Scientist: The target is a proteophosphoglycan from Novispirillum itersonii, possibly just one domain of it: MTQQTDTGVVPSGQGSGSLEGGEAAAFSRLVRTECGDLGLSIDRDGQWFYQNSPIRRIGLVRLFASVLSRDSDGQHWMTTPIEHGTVRVEDVAFVGVGLEITGNGRDRVVTVRTNLDDTVTLGPDHPLRVVERDADGHPALYVPVRKGLEARLNRPVAYDLMVLALDAEDPHPEGVDEMMIGFWSGGQYFCLGTVSDGTDGGGGQ

The starting nanobody is: DVQLVESGGGLVQPGGSLRLSCAASESIFSSHAMAWYRQGPGEQRELVAVIINARFQFYADSVKGRFTISRDNAKNMVYLLMSNLRPEDTAVYYCNREDEEPWGQGTQVTVSS

Computed backbone of the complex, before any changes:
């Protein structure tokens, strides 16, 4: 059967290999010229669809997310040992829906939980990225999760981090403007904006 | 409103093979991802295999390399070819699609020496 690649093996009965490990690395060298759109999509709220039908079974969503990656051009892919296909993603693959906060000051640890139960600790390996304003005037907060995939923090989580930044009064790192607001997590300071009157705050940060 | 009817189960020896079939009461045209699940005695229903088109299939680790999911959209059918069956594969097998549909009656597979 023609499902083998250049390895010379004809894996009858095999559709996809293990989702982790060496098969993922080996697959990165396959030619992708025919993969095409799989009919899968993820909307702005993290809902998965097959064509126009929402995927409501969480087990299917988690399986699909487990083989999803995002390349350096921002394209999302699902990968098997012999096939490599695109997934349409409106914004991000994950939505941050929960927080756990322990410690304080420079010793604080902030952990984000996604809608698919991944957890990531904000810090050097998972830095918070702030987009200052969306169309509604609210900052959008993103965090890398795995395999190039990101989570956007939902409004309640983003609000809780803004409150943390305003209330914590964490010590600023050396050389950081004392008008900045932010918080420490995982040994890294994350700036969420600057303290200003209404005119400056509207403009930028 | 779609009903899915499973068939093809039976009693088989360890190492044997069976082919399960899933027929829809209406066309399930290529607009749906299809999956097989199974439920052993006293256990929760677990995902066995998924097919999102004719080319992309996913399998639980416990059945990888032994089971093959396929679909024939023209016949409105989904299949599960099971080979090298083991006693732990004994279960009622169900097919379903990506949305929240009622479960069918399933088809019993019993692997016993």
């Amino acid at each position: 059967m023609t499902q083998q690649t250049d390895t010379g093996v004809v894996p009858s009965g095999q559709g996809s290999g293990s989702l982790e490990g060496g098969e993922a690395a080996a697959f990165s060298r396959l030619v992708r010229t025919e993969c095409g759109d799989l009919g899968l999509s993820i909307d702005r709220d993290g809902q998965w669809f097959y064509q126009n039908s929402p995927i409501r079974r969480i087990g299917l969503v988690r399986l699909f997310a487990s083989v999803l990656s995002r390349d350096s051009d921002g394209q999302h892919w699902m990968t098997t040992p012999i096939e490599h296909g695109t997934v349409r993603v409106e914004d991000v693959a994950f939505v941050g829906v929960g927080l756990e906060i322990t410690g304080n000051g420079r010793d604080r640890v902030v952990t984000v939980r996604t809608n698919l139960d991944d957890t990531v600790t904000l810090g050097p390996d998972h830095p918070l990225r702030v987009v200052e304003r969306d169309a509604d005037g609210h900052p959008a907060l993103y965090v890398p999760v795995r395999k190039g995939l990101e989570a956007r923090l939902n409004r309640p989580v983003a609000y809780d981090l803004m409150v943390l930044a305003l209330d914590a009064e964490d010590p600023h790192p050396e050389g950081v403007d004392e008008m900045m607001i932010g918080f420490w997590s995982g040994g890294q300071y994350f700036c969420l904006g600057t303290v200003s009157d209404g005119t400056d705050g509207g403009g930028g940060q | 409103d779609v009903q899915l009817v499973e068939s093809g189960g039976g009693l088989v020896q360890p190492g044997g093979s069976l082919r399960l079939s899933c027929a829809a009461s209406e066309s399930i045209f290529s607009s749906h991802a299809m999956a097989w699940y199974r439920q052993g005695p006293g256990e929760q229903r677990e995902l066995v295999a998924v097919i999102i088109n004719a080319r992309f299939q996913f399998y639980a680790d416990s059945v990888k390399g032994r089971f093959t999911i396929s679909r024939d959209n023209a016949k409105n059918m989904v299949y599960l070819l099971m080979s090298n069956l083991r006693p732990e594969d004994t279960a009622v097998y169900y097919c379903n699609r990506e949305d929240e549909e009622p479960w069918g009656q399933g088809t019993q597979v019993t692997v016993s020496s």

Numbering runs sequentially along each chain, without an antibody scheme. Where is the site?

Colleague: It spans the target's helical Leu60, Leu63, Phe64 and Val67, strand residues including Tyr50, Met78 and Glu83, and loop residues such as Leu38, Ile55 and Arg57. The nanobody's CDR2 covers the hydrophobic part, while CDR3 lies along Arg56 and Arg57 of the target. These structures and outcomes are model predictions, and experiments could disagree.

Scientist: Take tyrosine in place of Phe56 and glutamate in place of Phe58, both in CDR2. Phe56 touches the target's Leu38, Thr80 and Glu83, and Phe58 its Leu63, Phe64, Val67 and Met78.

Colleague: Predicted binding is far weaker, with no reliable pose. Putting a charge against that hydrophobic patch is probably costly, though the tyrosine may share the blame.

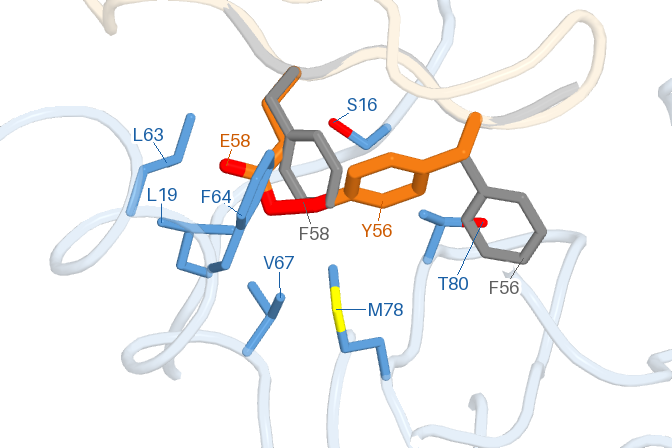
Tyrosine in place of Phe56 and glutamate in place of Phe58, overlaid on the earlier pose, with old side chains gray, new ones orange, and target residues including Leu63, Phe64 and Met78 blue. In every panel, a dashed line is a polar contact in that particular model; the text goes by what most predictions agree on, which may be fewer bonds.

Scientist: What about that tyrosine with threonine in place of Glu98? This CDR3 glutamate touches the target's Ile55 and pairs backbones with its Arg56 and Arg57.

Colleague: The pair is predicted to be harmful. Again the pose is uncertain. Tyrosine is common to both variants, so its hydroxyl is a suspect.

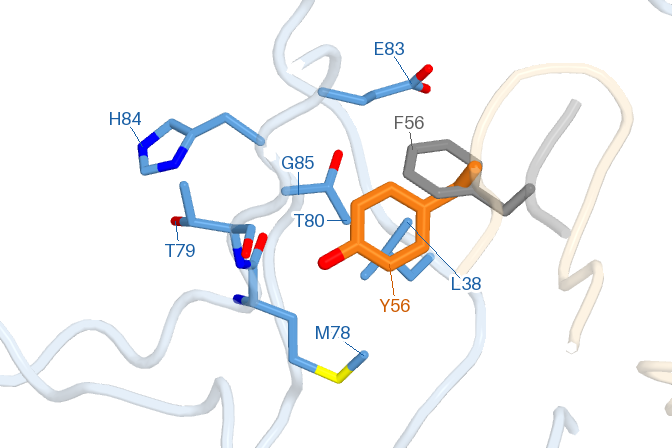
Tyrosine in place of Phe56, beside the target's Leu38, Met78 and Glu83.

Scientist: And valine in place of Phe58 alone, removing the ring from the target's helix?

Colleague: Predicted binding is stronger, making this the baseline. Valine touches just the target's Leu63 and Val67, and the pose shifts. A compact hydrophobic group may let the nanobody settle better.

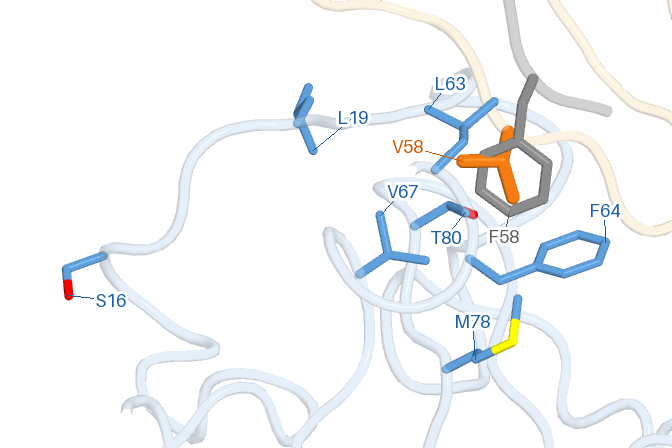
Valine in place of Phe58, near the target's Leu63, Phe64 and Val67.

Scientist: Now leucine in place of Ser30, glycine in place of Phe56, threonine in place of Asn96 and asparagine in place of Asp99. Ser30 grazes the target's Tyr50, Phe56 now also reaches its Met78 and His84, and the other two hydrogen-bond to its Arg57.

Colleague: This variant is predicted to be very harmful, and no dependable pose emerges. Removing the well-packed ring is a likely cause, though it isn't isolated.

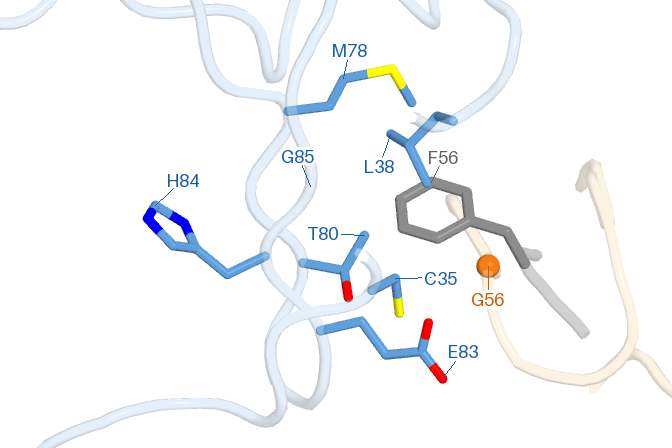
Glycine in place of Phe56, near the target's Leu38, Met78 and His84.

Scientist: Consider methionine in place of His32, isoleucine in place of both Phe56 and Val58, and aspartate in place of Glu100. His32 brushes the target's Tyr50, and Glu100 rests on its Arg56.

Colleague: Predicted binding is about the same, so the baseline stays. In a shifted pose, both isoleucines reach the target's Phe64 and Met78, and Asp100 forms a salt bridge with its Arg57. The nanobody's Glu101 and Trp103 lose that arginine, so gains may offset losses.

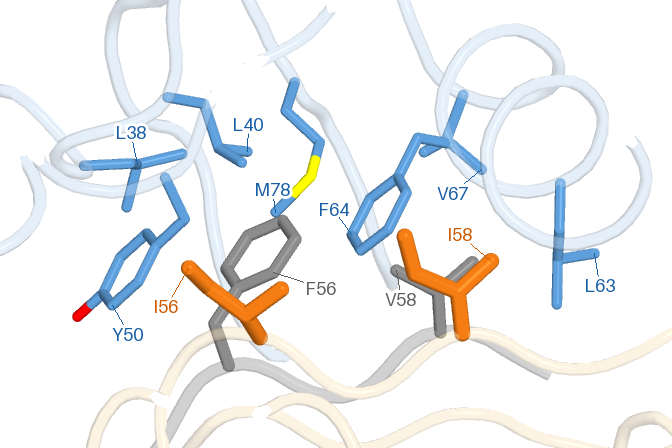
Isoleucine in place of Phe56 and Val58, near the target's Leu38, Phe64 and Met78.

Scientist: How about leucine in place of Ile52 and serine in place of Asn53, in CDR2? Ile52 contacts the target's Tyr50 and Phe64, while Asn53 only skims its Leu38 and Tyr50.

Colleague: Together they are predicted to be helpful, and both carry forward. Leu52 additionally reaches the target's Leu40, while Ser53 hydrogen-bonds to its Tyr50 and the nanobody's Ala33 settles against that ring. A closer fit around the tyrosine may explain it.

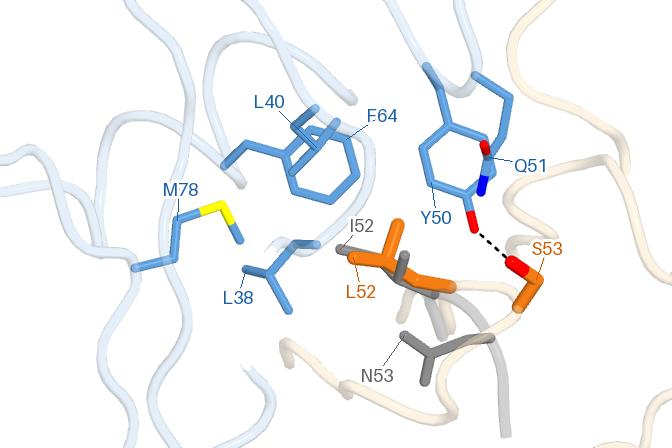
Leucine in place of Ile52 and serine in place of Asn53, around the target's Leu40, Tyr50 and Phe64.

Scientist: Then phenylalanine in place of that Leu52, with asparagine in place of Glu100, which still leans on the target's Arg56?

Colleague: Predicted binding is much weaker. Phe52 adds the target's Met78, and Asn100 bonds through backbone to its Arg57, but the nanobody's Glu98 loses the target's Ile55 and Arg56. The bulkier ring might displace CDR3, though the asparagine could too.

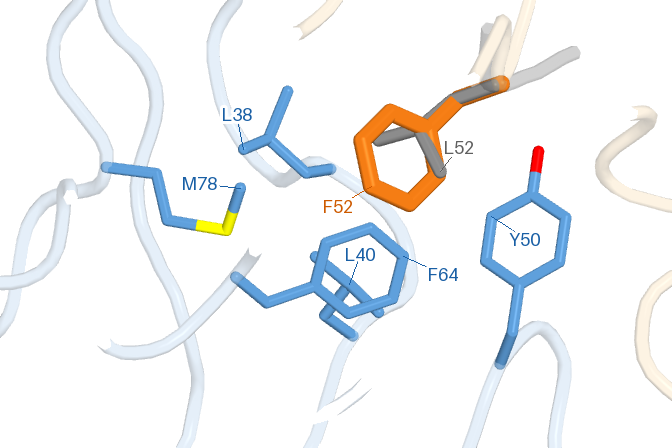
Phenylalanine in place of Leu52, among the target's Leu40, Tyr50, Phe64 and Met78.

Scientist: Suppose we have glutamate in place of Ser53 and methionine in place of Glu98, the residues bonding to the target's Tyr50 and Arg56.

Colleague: That is predicted to be harmless, without improving the baseline. Glu53 bonds to the target's Tyr50 and Gln51, and Met98 meets its Tyr50, Ile55, Leu60 and Phe64. Lost CDR3 backbone bonds may cancel the extra packing.

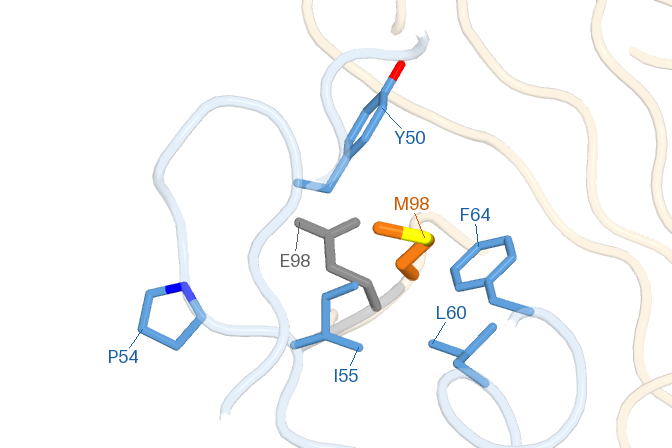
Methionine in place of Glu98, near the target's Tyr50, Ile55, Leu60 and Phe64.

Scientist: What of leucine in place of Val58, on the target's Leu63 and Val67, and glycine in place of Asp99, which has a backbone bond to its Arg57?

Colleague: Predicted binding is weaker. Gly99 keeps that bond and Leu58 adds the target's Phe64, but the nanobody's Ser53 lets go of the target's Tyr50. Leucine's shape may nudge CDR2, or glycine may loosen CDR3.

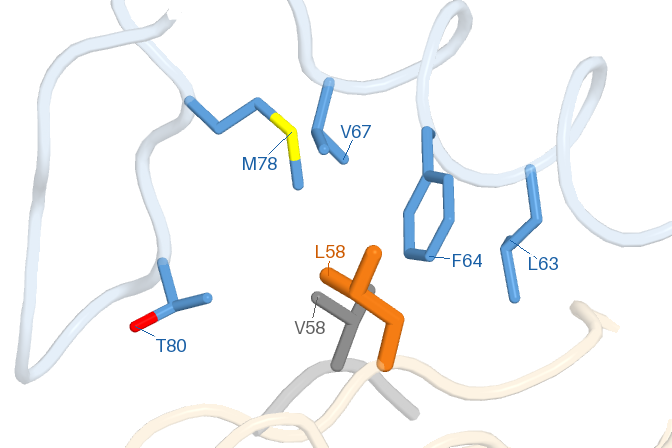
Leucine in place of Val58, against the target's Leu63, Phe64 and Val67.

Scientist: Take glycine in place of Arg55 and threonine in place of Tyr59. These CDR2 residues hardly reach the target's Glu83 and Leu63, respectively.

Colleague: The variant is predicted to be helpful and becomes the baseline. Both positions remain peripheral, but the nanobody's Gln57 gains a backbone bond to the target's Glu83. The benefit may be indirect, through the loop's shape.

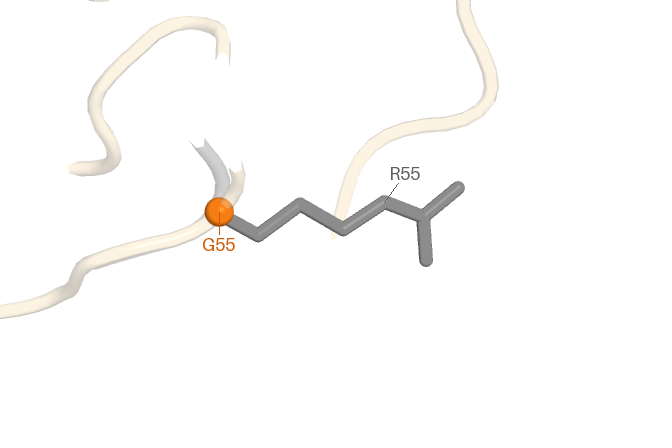
Glycine in place of Arg55, with no target residue near enough to draw.

Scientist: And isoleucine in place of Phe56, with leucine in place of Asn96? The ring now touches the target's Cys35, Leu38, Met78, Thr80, Glu83 and His84, while Asn96 just brushes its Arg57.

Colleague: Here predicted binding is weaker. Ile56 misses the target's Cys35, Leu96 gains nothing, and CDR3 loses contacts along the target's Ile55 to Arg57. Since an earlier Ile56 variant holds level, the accompanying mutations and pose probably matter.

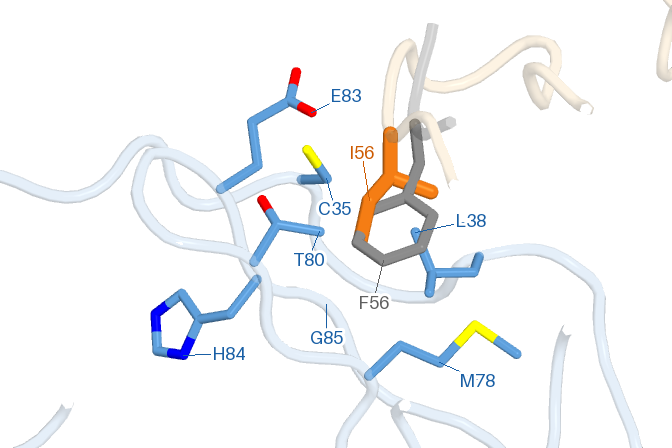
Isoleucine in place of Phe56, near the target's Cys35, Leu38 and Met78.

Scientist: What about tyrosine in place of Ser31, a CDR1 residue skirting the target's Tyr50 and Gln51, and tryptophan in place of Glu98, on its Ile55 and Arg56?

Colleague: Predicted binding is essentially unchanged, and neither is kept. Tyr31 stays marginal. Trp98 finds the same hydrophobic patch as methionine, while neighboring CDR3 residues lose the target's arginines, apparently a similar trade.

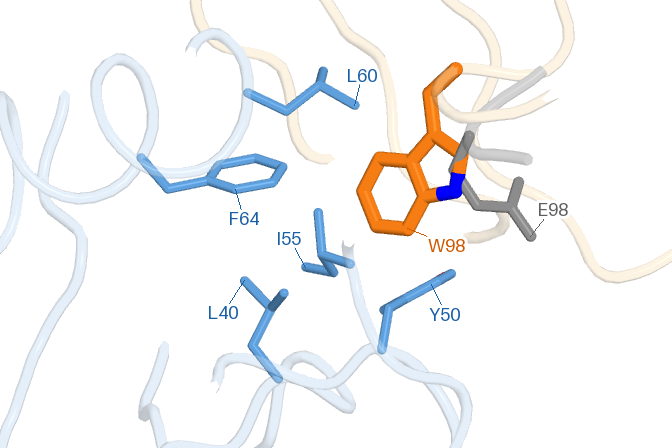
Tryptophan in place of Glu98, with the old binder overlaid on the new pose, near the target's Tyr50, Ile55 and Phe64.

Scientist: Suppose methionine in place of Phe56, in that same pocket, comes with glutamate in place of Asp99, beside the target's Arg57.

Colleague: They are predicted to be harmful. Glu99 makes a salt bridge with that arginine, but other CDR3 contacts disappear, and Met56 loses the target's Cys35 and Thr80 while gaining Thr79. A flexible chain may fill the pocket less well.

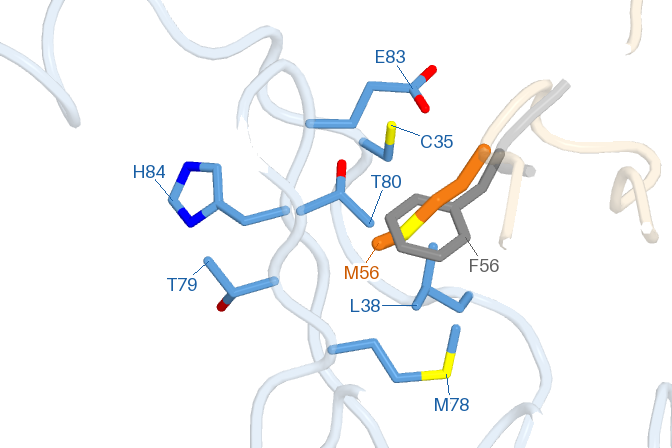
Methionine in place of Phe56, near the target's Leu38, Met78 and Thr79.

Scientist: How about glycine in place of Val58 and valine in place of Glu98, which contact the target's helix and its Ile55 loop, respectively?

Colleague: Predicted binding is far weaker. Gly58 scarcely reaches the target's Leu63, Val98 touches only its Leu60, and CDR3 rearranges. Position 58 probably needs some hydrophobic bulk.

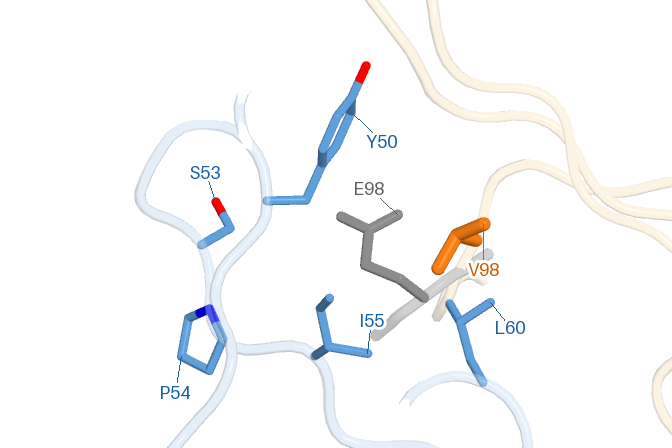
Valine in place of Glu98, near the target's Ile55 and Leu60.

Scientist: Consider tyrosine in place of Phe56 again, with histidine in place of Gln57. Both old residues contact the target's Glu83.

Colleague: This is predicted to be very harmful. Tyr56 bonds to the backbone of the target's Met78 but loses its Cys35 and His84, and His57 lacks the bond to Glu83. Every tyrosine variant here fares worse, suggesting a poorly accommodated hydroxyl, although it never appears alone.

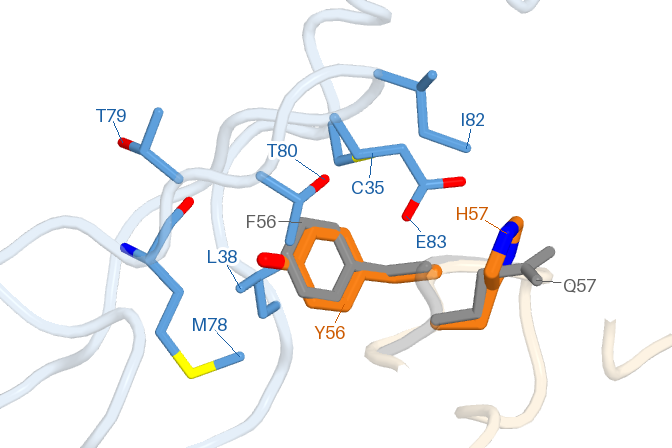
Tyrosine in place of Phe56 and histidine in place of Gln57, near the target's Met78, Thr80 and Glu83.

Scientist: Now glutamate in place of both Leu52 and Gln57, and serine in place of both Gly55 and Asp99. Leu52 sits among the target's Leu38, Leu40, Tyr50 and Phe64, Gly55 and Gln57 by its Glu83, and Asp99 by its Arg57.

Colleague: Predicted binding is much weaker. Ser55 touches the target's Met1, and Ser99 keeps its backbone bond. Glu52 retains only the target's Tyr50, and Glu57 sits near its like-charged Glu83. Lost packing and repulsion are plausible causes.

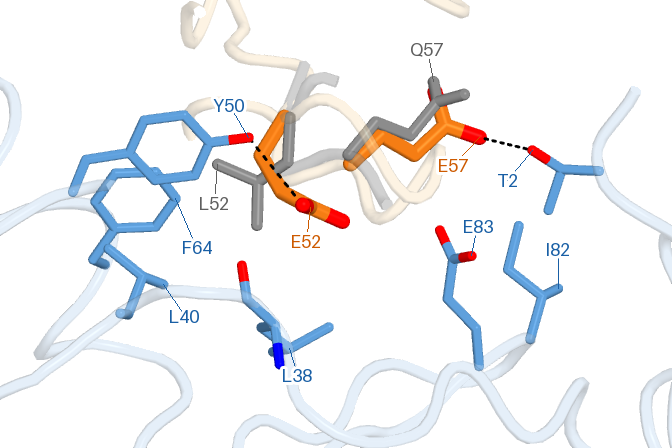
Glutamate in place of Leu52 and Gln57, near the target's Tyr50, Phe64 and Glu83.

Scientist: What about isoleucine in place of Ala33, alanine in place of Gln57, aspartate in place of Glu98 and serine in place of Glu100? The old residues contact the target's Tyr50, Glu83, Ile55 and Arg56, respectively.

Colleague: Predicted binding is stronger, and the baseline takes all four. Ile33 extends to the target's Phe64, and Ala57 keeps the backbone bond. Asp98 makes little contact, while Ser100 and Asn96 bond to the target's Arg57 as other CDR3 bonds to it vanish. Added packing may help, but no mutation is isolated.

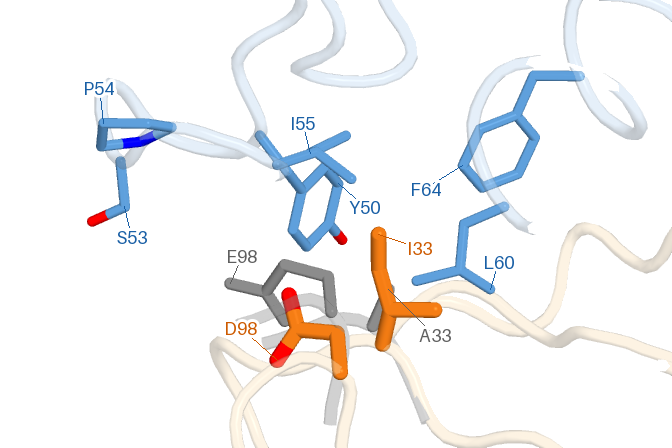
Aspartate in place of Glu98 and isoleucine in place of Ala33, near the target's Tyr50, Leu60 and Phe64.

Scientist: And phenylalanine in place of Ile28, which has no lasting target contact, with aspartate in place of Glu101, which grazes the target's Arg57?

Colleague: They are predicted to be harmless, and the baseline stands. Neither gains a contact, which probably explains it.

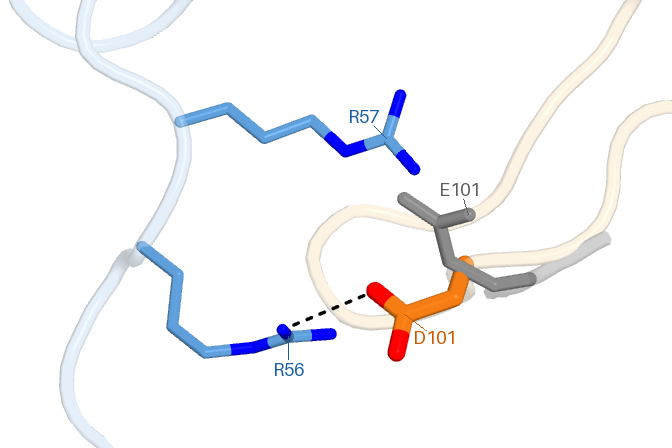
Aspartate in place of Glu101, near the target's Arg56 and Arg57.

Scientist: Which design comes out best overall?

Colleague: The one carrying Ile33, Leu52, Ser53, Gly55, Ala57, Val58, Thr59, Asp98 and Ser100. Its modelled interface is confident, and predicted binding is far stronger than at the start: DVQLVESGGGLVQPGGSLRLSCAASESIFSSHIMAWYRQGPGEQRELVAVILSAGFAVTADSVKGRFTISRDNAKNMVYLLMSNLRPEDTAVYYCNRDDSEPWGQGTQVTVSS

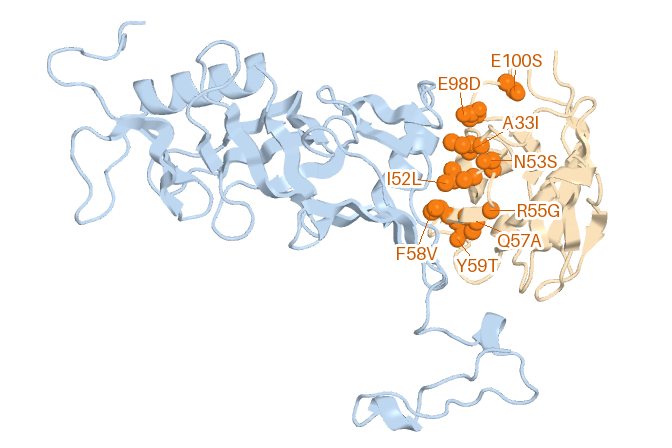
The final complex, with the target pale blue, the binder pale orange and side chains that differ from the start as orange spheres.

Scientist: So what does this target want?

Colleague: The predictions favor a well-fitted hydrophobic core. The nanobody's Phe56 fills the pocket by the target's Leu38 and Met78, its Ile33 and Leu52 cover the target's Tyr50 and Phe64, and its Leu47, Val50 and compact Val58 meet the helix. Around that core, they favor Ser53 bonding to the target's Tyr50, Ala57 bonding through backbone to its Glu83, and polar Asn96 and Ser100 holding its Arg57, with Trp103 alongside.

Mostly on evidence from combined mutations, they disfavor acids at nanobody positions 52, 57 and 58, glycine at 56 or 58, tyrosine at 56 and phenylalanine at 52. Extra packing or salt bridges bring no predicted gain in the variants where CDR3 gives up other contacts.